The binder covered a largely helical surface on a DinB family protein from Brevibacillus invocatus, where exposed leucines and an isoleucine lay among charged side chains, most of them acidic.

Target sequence, possibly a single domain of the protein: MDHDRTLLSFQGMADWIEGLRDVDDEIWIKPTATEKWSIAEILSHLMFWDRYLISDVLPSVVKGQEVSFPAFDSYNQRAADYVRSGLSKTELIEEAILVRDRLVLELLEMPADFRNKHVLVNGDAHCPRTAVPYTLSYLVHEFYEHDQHHKAQIEHFLNELIQPK

Starting minibinder, 83 residues: MELSAADVEFAKAKARRLIRQMRRYRRQPGSPESARRFIRNFDEFFFRLSRLHGKGGLSEEDWEYILEERDDLIAEFKEARRR

A model of the two together, with the target as the first chain:
Amino acid sequence: MDHDRTLLSFQGMADWIEGLRDVDDEIWIKPTATEKWSIAEILSHLMFWDRYLISDVLPSVVKGQEVSFPAFDSYNQRAADYVRSGLSKTELIEEAILVRDRLVLELLEMPADFRNKHVLVNGDAHCPRTAVPYTLSYLVHEFYEHDQHHKAQIEHFLNELIQPK
Amino acid sequence: MELSAADVEFAKAKARRLIRQMRRYRRQPGSPESARRFIRNFDEFFFRLSRLHGKGGLSEEDWEYILEERDDLIAEFKEARRR
């Protein structure tokens, strides 16, 4: 049976995160745009959602239970607060890579039929936005698209710094 | 459950990244709290990797290398934290 191509995409994100070591410390904490997150806050945000996939989403799918997502604003604030706890750039990068690599290993361990089973998410059988039936594979794809959005946000910000307006 | 050749290569690549991360972290460990979180995540990652090995995802040679590196790195972390 064909390998889940989503795992390849998730692996590439950890490699991209490795490259963030080269970002200067002062750039690391600078807002990417007016009233937007810094690179540090974006990376913490991505890592906290990887943690949630590991701690809550994957176990729920394995147990055949409904998947619940928390209130997004409060969960995202916890990720931002984590950056302010005194964590260095290196500490955050190392933790984010380790968490992502663990998530990929847990997805590899999961049988393909579990990844494709229909699940309820916050009581819905279909994503209200897309009308697509919820499966773990669908959710992982949505998190992949989320990765690409934030990757583009960071890359745009870094490119703006080296190219005058 | 079947592991594809691509899945085996992913497991190997992640084992190699784990080793590099631990070597870097050993050279520049963070705060004691950060070190404890890192070691906890390292232990859970290792547990998952050991399960993948039990399913034939890693050769015995690769597995033995990882075990030796894990033990060495953990011992070095304990020594570094005492300083």
């Amino acid at each position: 049976m064909d390998h889940d191509r989503t795992l390849l995409s998730f692996q590439g994100m950890a490699d991209w995160i490795e490259g963030l070591r080269d970002v200067d410390d002062e750039i690391w904490i600078k807002p990417t745009a007016t009233e937007k997150w810094s690179i540090a806050e974006i990376l913490s945000h991505l890592m906290f959602w990887d943690r949630y996939l590991i701690s809550d989403v994957l176990p729920s799918v394995v147990k055949g239970q409904e998947v619940s997502f928390p209130a997004f604003d409060s969960y995202n604030q916890r990720a931002a607060d984590y950056v302010r706890s005194g964590l260095s750039k290196t500490e955050l990068i190392e933790e984010a890579i380790l968490v992502r690599d663990r998530l990929v290993l847990e997805l590899l361990e999961m049988p393909a039929d579990f990844r494709n089973k229909h699940v309820l998410v916050n009581g819905d059988a279909h994503c209200p936005r897309t009308a697509v039936p919820y499966t773990l594979s669908y959710l992982v794809h949505e998190f992949y698209e989320h990765d690409q959005h934030h990757k583009a946000q960071i890359e745009h910000f870094l490119n703006e710094l080296i190219q005058p307006k | 459950m079947e592991l594809s050749a691509a899945d085996v290569e992913f497991a190997k690549a992640k084992a190699r990244r784990l080793i590099r991360q631990m070597r870097r972290y050993r050279r520049q460990p963070g705060s004691p709290e950060s070190a404890r979180r890192f070691i906890r995540n390292f232990d859970e990652f290792f547990f998952r990797l050991s399960r993948l090995h039990g399913k034939g995802g890693l050769s015995e040679e690769d597995w033995e290398y990882i075990l030796e590196e894990r033990d060495d790195l953990i011992a070095e972390f304990k020594e570094a934290r005492r300083r």

All structures and binding outcomes described here were computed, and none was measured. The binder met the target mainly through its first and second helices, and the starting sequence served as the initial running best.

The first design, R17Q, ranked far worse than the start. On the binder's first helix, R17 had lain against the target's A14, I97 and D101 and formed salt bridges with D15 and D101. Glutamine is shorter and neutral, so it probably could not satisfy these carboxylates. The variant could not be placed reliably on the target.

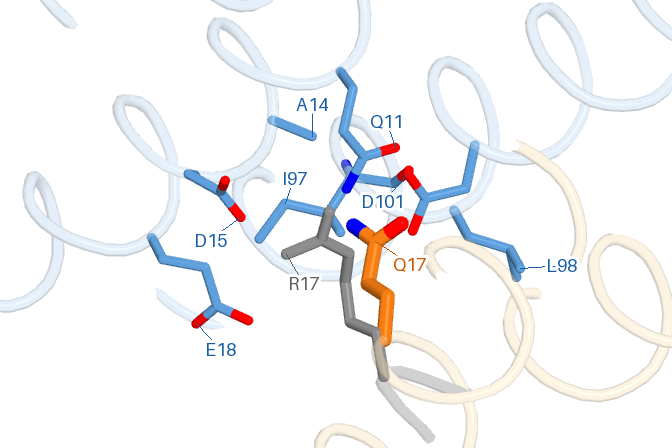
R17Q laid onto the earlier pose near the target's D15, I97 and D101, with the old side chain gray, the new one orange and target residues blue. Dashes in these pictures mark polar contacts in a single prediction; the discussion ignores those that don't recur across predictions.

F10I/R17I was predicted to weaken binding greatly. The binder's F10, also on the first helix, had rested on the target's L7, L8 and Q11. No dependable pose emerged, and the replacements could not be judged separately, although losing the salt bridges of R17 might have been enough.

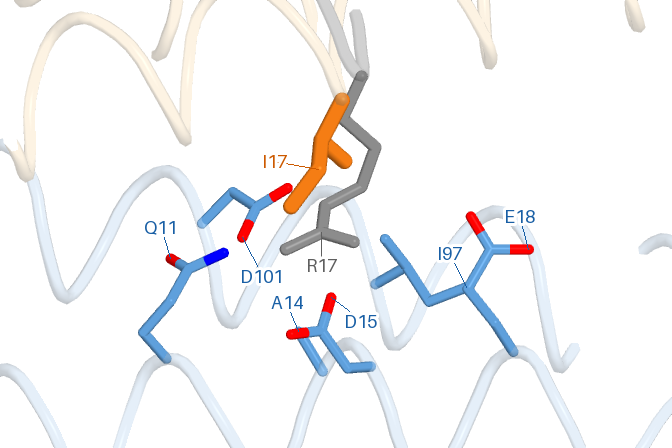
R17I laid onto the earlier pose, beside the target's A14, D15, I97 and D101.

With L52Q, the design ranked worse than the running best. L52, on the binder's second helix, had only grazed the target's L105 and E109, and the variant's placement was uncertain. Such light contact explained little, though a polar amide may have suited this leucine-bordered edge poorly.

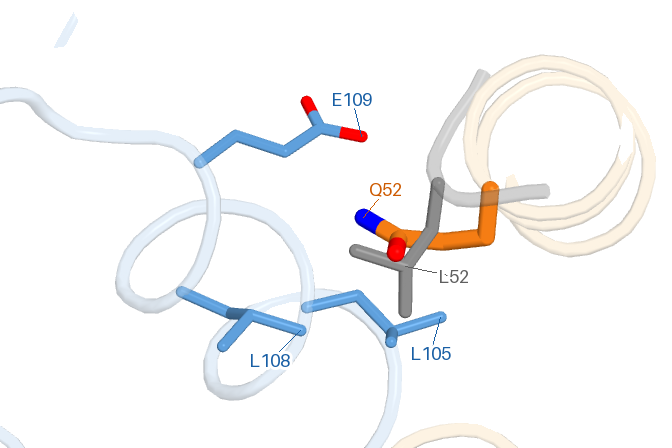
L52Q beside the target's L105, L108 and E109.

The pair S34Q/R37I was predicted to diminish binding. From the binder's second helix, S34 had hydrogen-bonded to the target's E91, and R37 to Y82. Glutamine needs more room than serine, and an isoleucine side chain cannot hydrogen-bond, so either replacement could have been responsible. No trustworthy pose was available to decide between them.

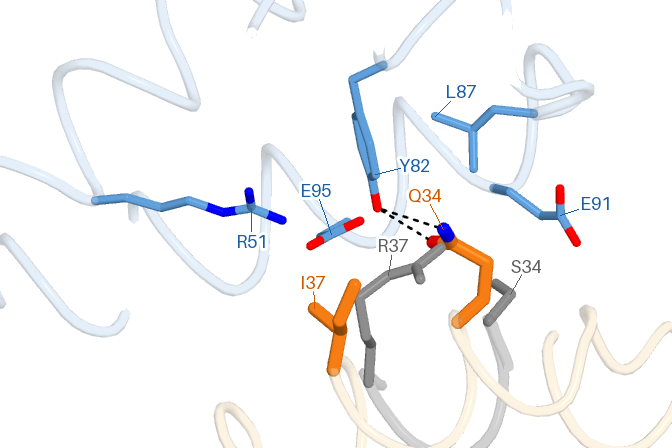
S34Q/R37I near the target's Y82, L87 and E91.

E44N also ranked worse. The binder's E44, on the second helix, had leaned against the target's R102 and formed a salt bridge with it. The variant's position was unresolved, but a shorter, uncharged asparagine presumably left that arginine less well compensated, especially with the binder's positive R48 nearby.

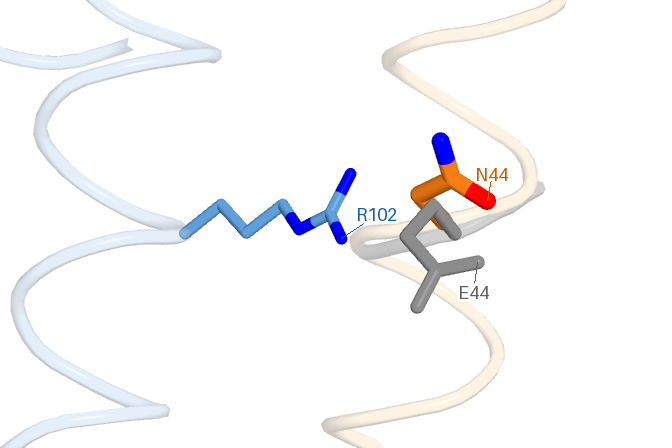
E44N beside the target's R102.

F10Q/K14I was predicted to strengthen binding and became the running best. The binder's Q10 kept the phenylalanine's contact with the target's L7 and L8 and added a hydrogen bond to the backbone of L8. A turn along the first helix, I14 gave up the lysine's contact with the target's Q11 and its salt bridge with D101, but still lay against D101, V104 and L105. A nonpolar side chain plausibly suited that valine and leucine, although neither replacement was tested alone.

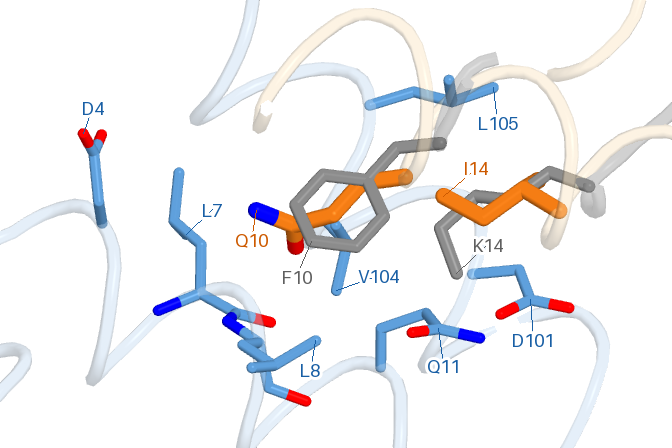
F10Q/K14I among the target's L7, L8, Q11, D101, V104 and L105.

On this new background, M1V ranked about the same and was not kept. The binder's terminal methionine had touched the target's E109, whereas valine found no lasting partner, suggesting that the contact contributed little.

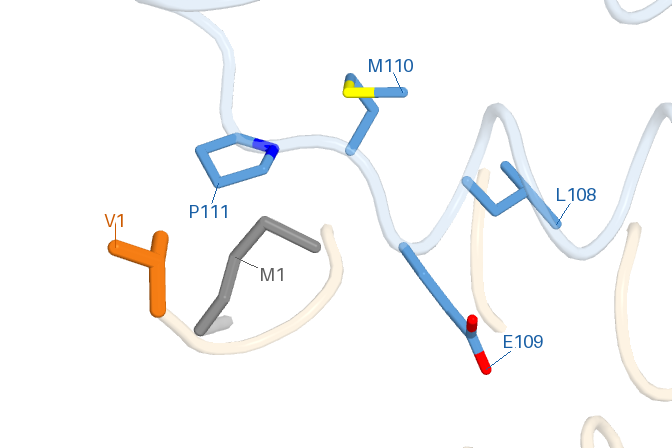
M1V near the target's L108, E109 and P111.

The replacement R20Y was predicted to weaken binding. In the running best, R20 on the binder's first helix had formed salt bridges with the target's D15 and E18, but tyrosine merely brushed E18. The binder's Q10 gained hydrogen bonds to the target's Q11 and L7 backbone, which apparently did not offset the loss of positive charge over this acidic patch.

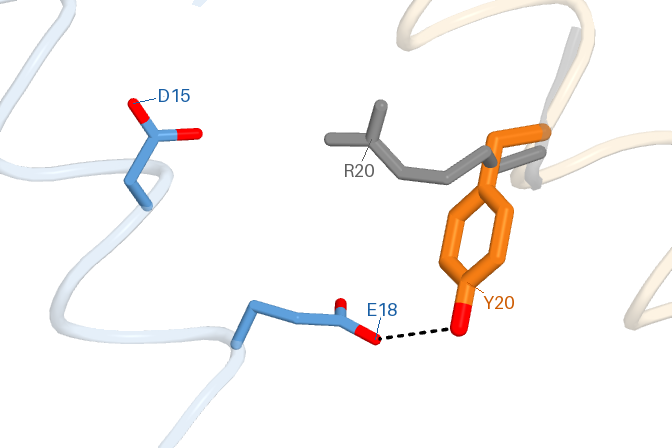
R20Y facing the target's D15 and E18.

D7L left the ranking essentially unchanged. Early in the binder's first helix, D7 had touched the target's L108 and sat near the like charge of D4. Leucine removed that repulsion and contacted the target's D4, L7 and L108. The binder's S4 and Q10 gained hydrogen bonds, while its R17 lay less closely against the target's D101. These shifts may have cancelled out, and the aspartate stayed.

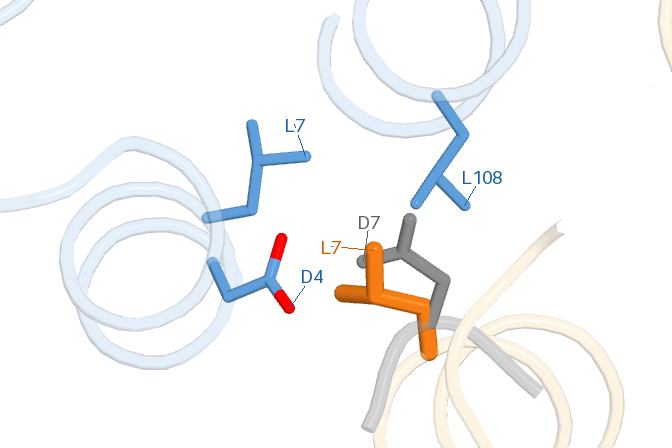
D7L beside the target's D4, L7 and L108.

Predicted binding hardly moved with L3M, which was also set aside. L3, in the binder's opening loop, had made only glancing contact with the target's L108, and methionine made none consistently.

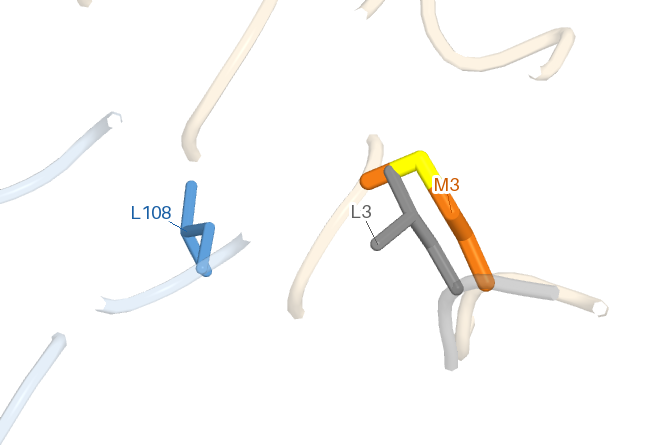
L3M near the target's L108.

R17N/R24V ranked far worse. In the running best, the binder's R17 had added a hydrogen bond to the backbone of the target's Q11 to its salt bridges. R24, further along the first helix, had paired with the target's E18 and E94 despite lying close to the positive R21. The variant had no reliable pose. Removing both charges from an acidic surface was the likely cause, but the share due to R24V remained unknown.

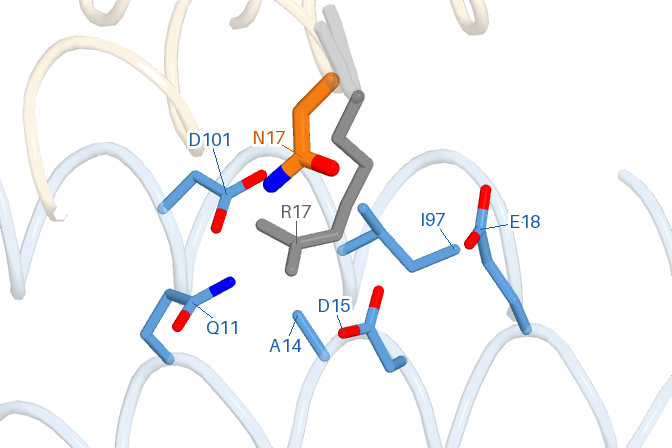
R17N laid onto the earlier pose, near the target's Q11, D15 and D101.

R17K was predicted to diminish binding sharply, and the complex could not be modelled with confidence. Lysine retained the positive charge, so charge alone seemed insufficient. Arginine's longer reach and broad guanidinium group probably let it engage the target's D15, D101 and Q11 backbone together, as none of the substitutes tried could.

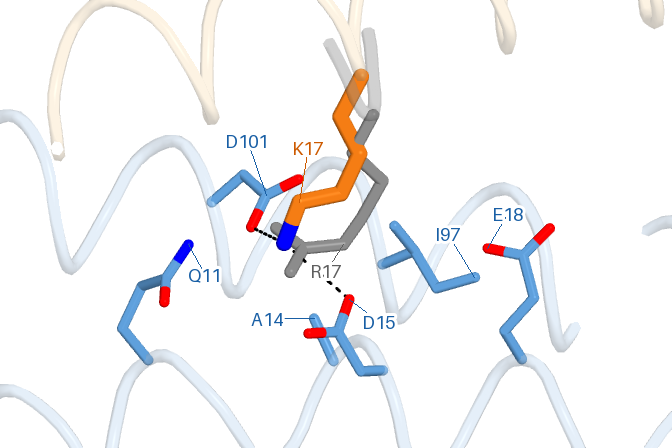
R17K near the target's Q11, D15, I97 and D101.

A design carrying F45E ranked far worse than the running best. F45, on the binder's second helix, had lain across the target's L98, D101, R102 and L105. The variant's pose was uncertain, but glutamate would have put a negative charge between leucines and beside D101, a cost that R102 seemingly could not repay.

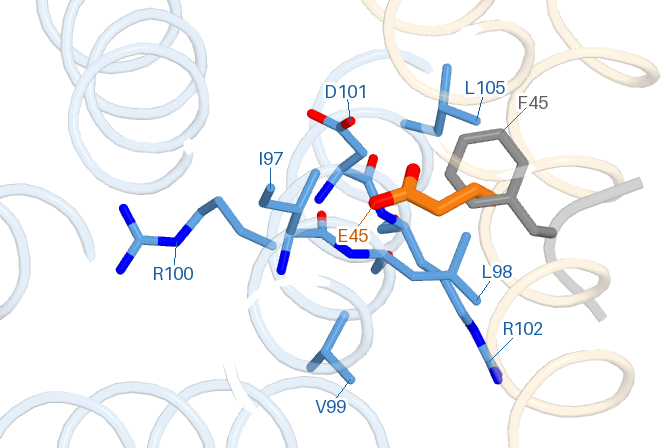
F45E laid onto the earlier pose, among the target's L98, D101, R102 and L105.

At the same position, F45V was predicted to boost binding greatly and was carried forward. Valine kept contact with the target's L98 and R102 but no longer reached D101 or L105, and the binder's S34 sat less snugly against the target's E91. These losses did not explain the gain. Taken with F45E, the result suggested a site that preferred a nonpolar group but was crowded by an aromatic ring.

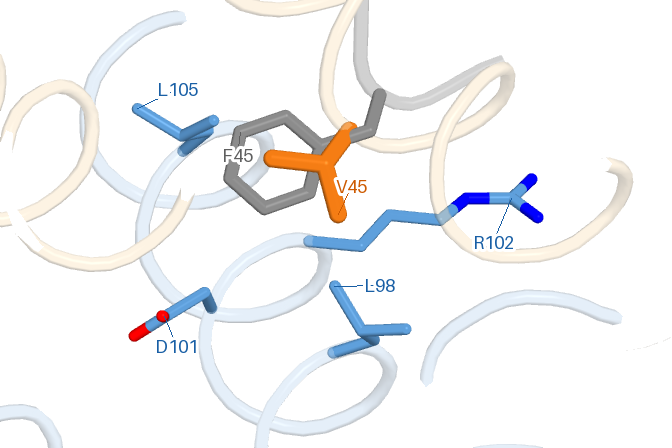
F45V among the target's L98, D101, R102 and L105.

L52F ranked level with the new running best and was not retained. The binder's leucine had by then rested against the target's E109, and phenylalanine extended the contact to L105 and L108. However, the binder's R48 lost its salt bridge with E109, and R51 its close contact with that residue. The added nonpolar surface may simply have balanced these losses.

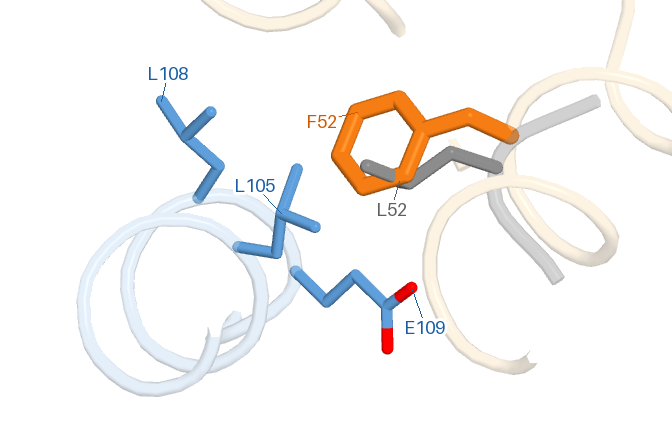
L52F beside the target's L105, L108 and E109.

A6Q brought no clear change in predicted binding and was left out. The alanine, early in the binder's first helix, had lacked a regular partner, whereas glutamine touched the target's L8 and hydrogen-bonded to the backbone of D4. The binder's Q10 also gained hydrogen bonds, while R17 lost contact with the target's A14. The new bonds may have been worth little because water can satisfy exposed polar groups equally well.

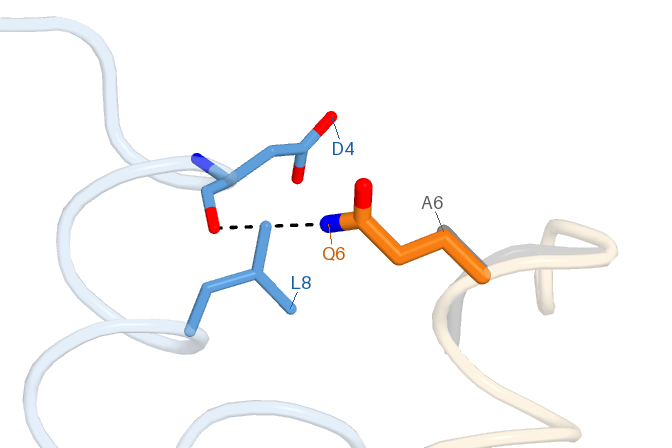
A6Q near the target's D4 and L8.

The best design overall combined F10Q/K14I/F45V. It ranked far better than the start, and its interface was predicted with confidence.

Final sequence: MELSAADVEQAKAIARRLIRQMRRYRRQPGSPESARRFIRNFDEVFFRLSRLHGKGGLSEEDWEYILEERDDLIAEFKEARRR

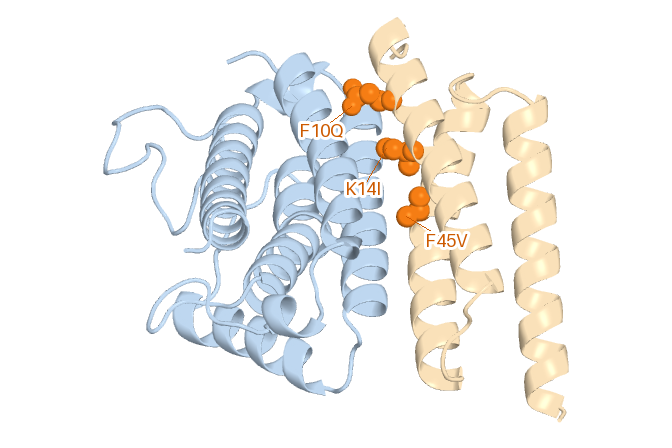
The final complex, with the target pale blue, the binder pale orange and side chains that differ from the start as orange spheres.

The predictions favored a binder that matched the target's charges and covered its nonpolar patch with compact side chains. Binder position 17 called specifically for arginine, between the target's D15 and D101. Arginine at 20 and glutamate at 44, opposite the target's R102, each outranked the neutral alternative tried. Position 45 favored a small nonpolar residue against the target's L98, while glutamine at 10 and isoleucine at 14 were favored as a pair. The binder's R24, S34 and R37 supplied further polar contacts, though their individual worth was not isolated, and position 52 accepted leucine or phenylalanine.

The predictions argued against even lysine at binder position 17, against glutamate or a bulky ring at 45, and against glutamine at 52. Added contacts near the binder's amino terminus brought no predicted benefit.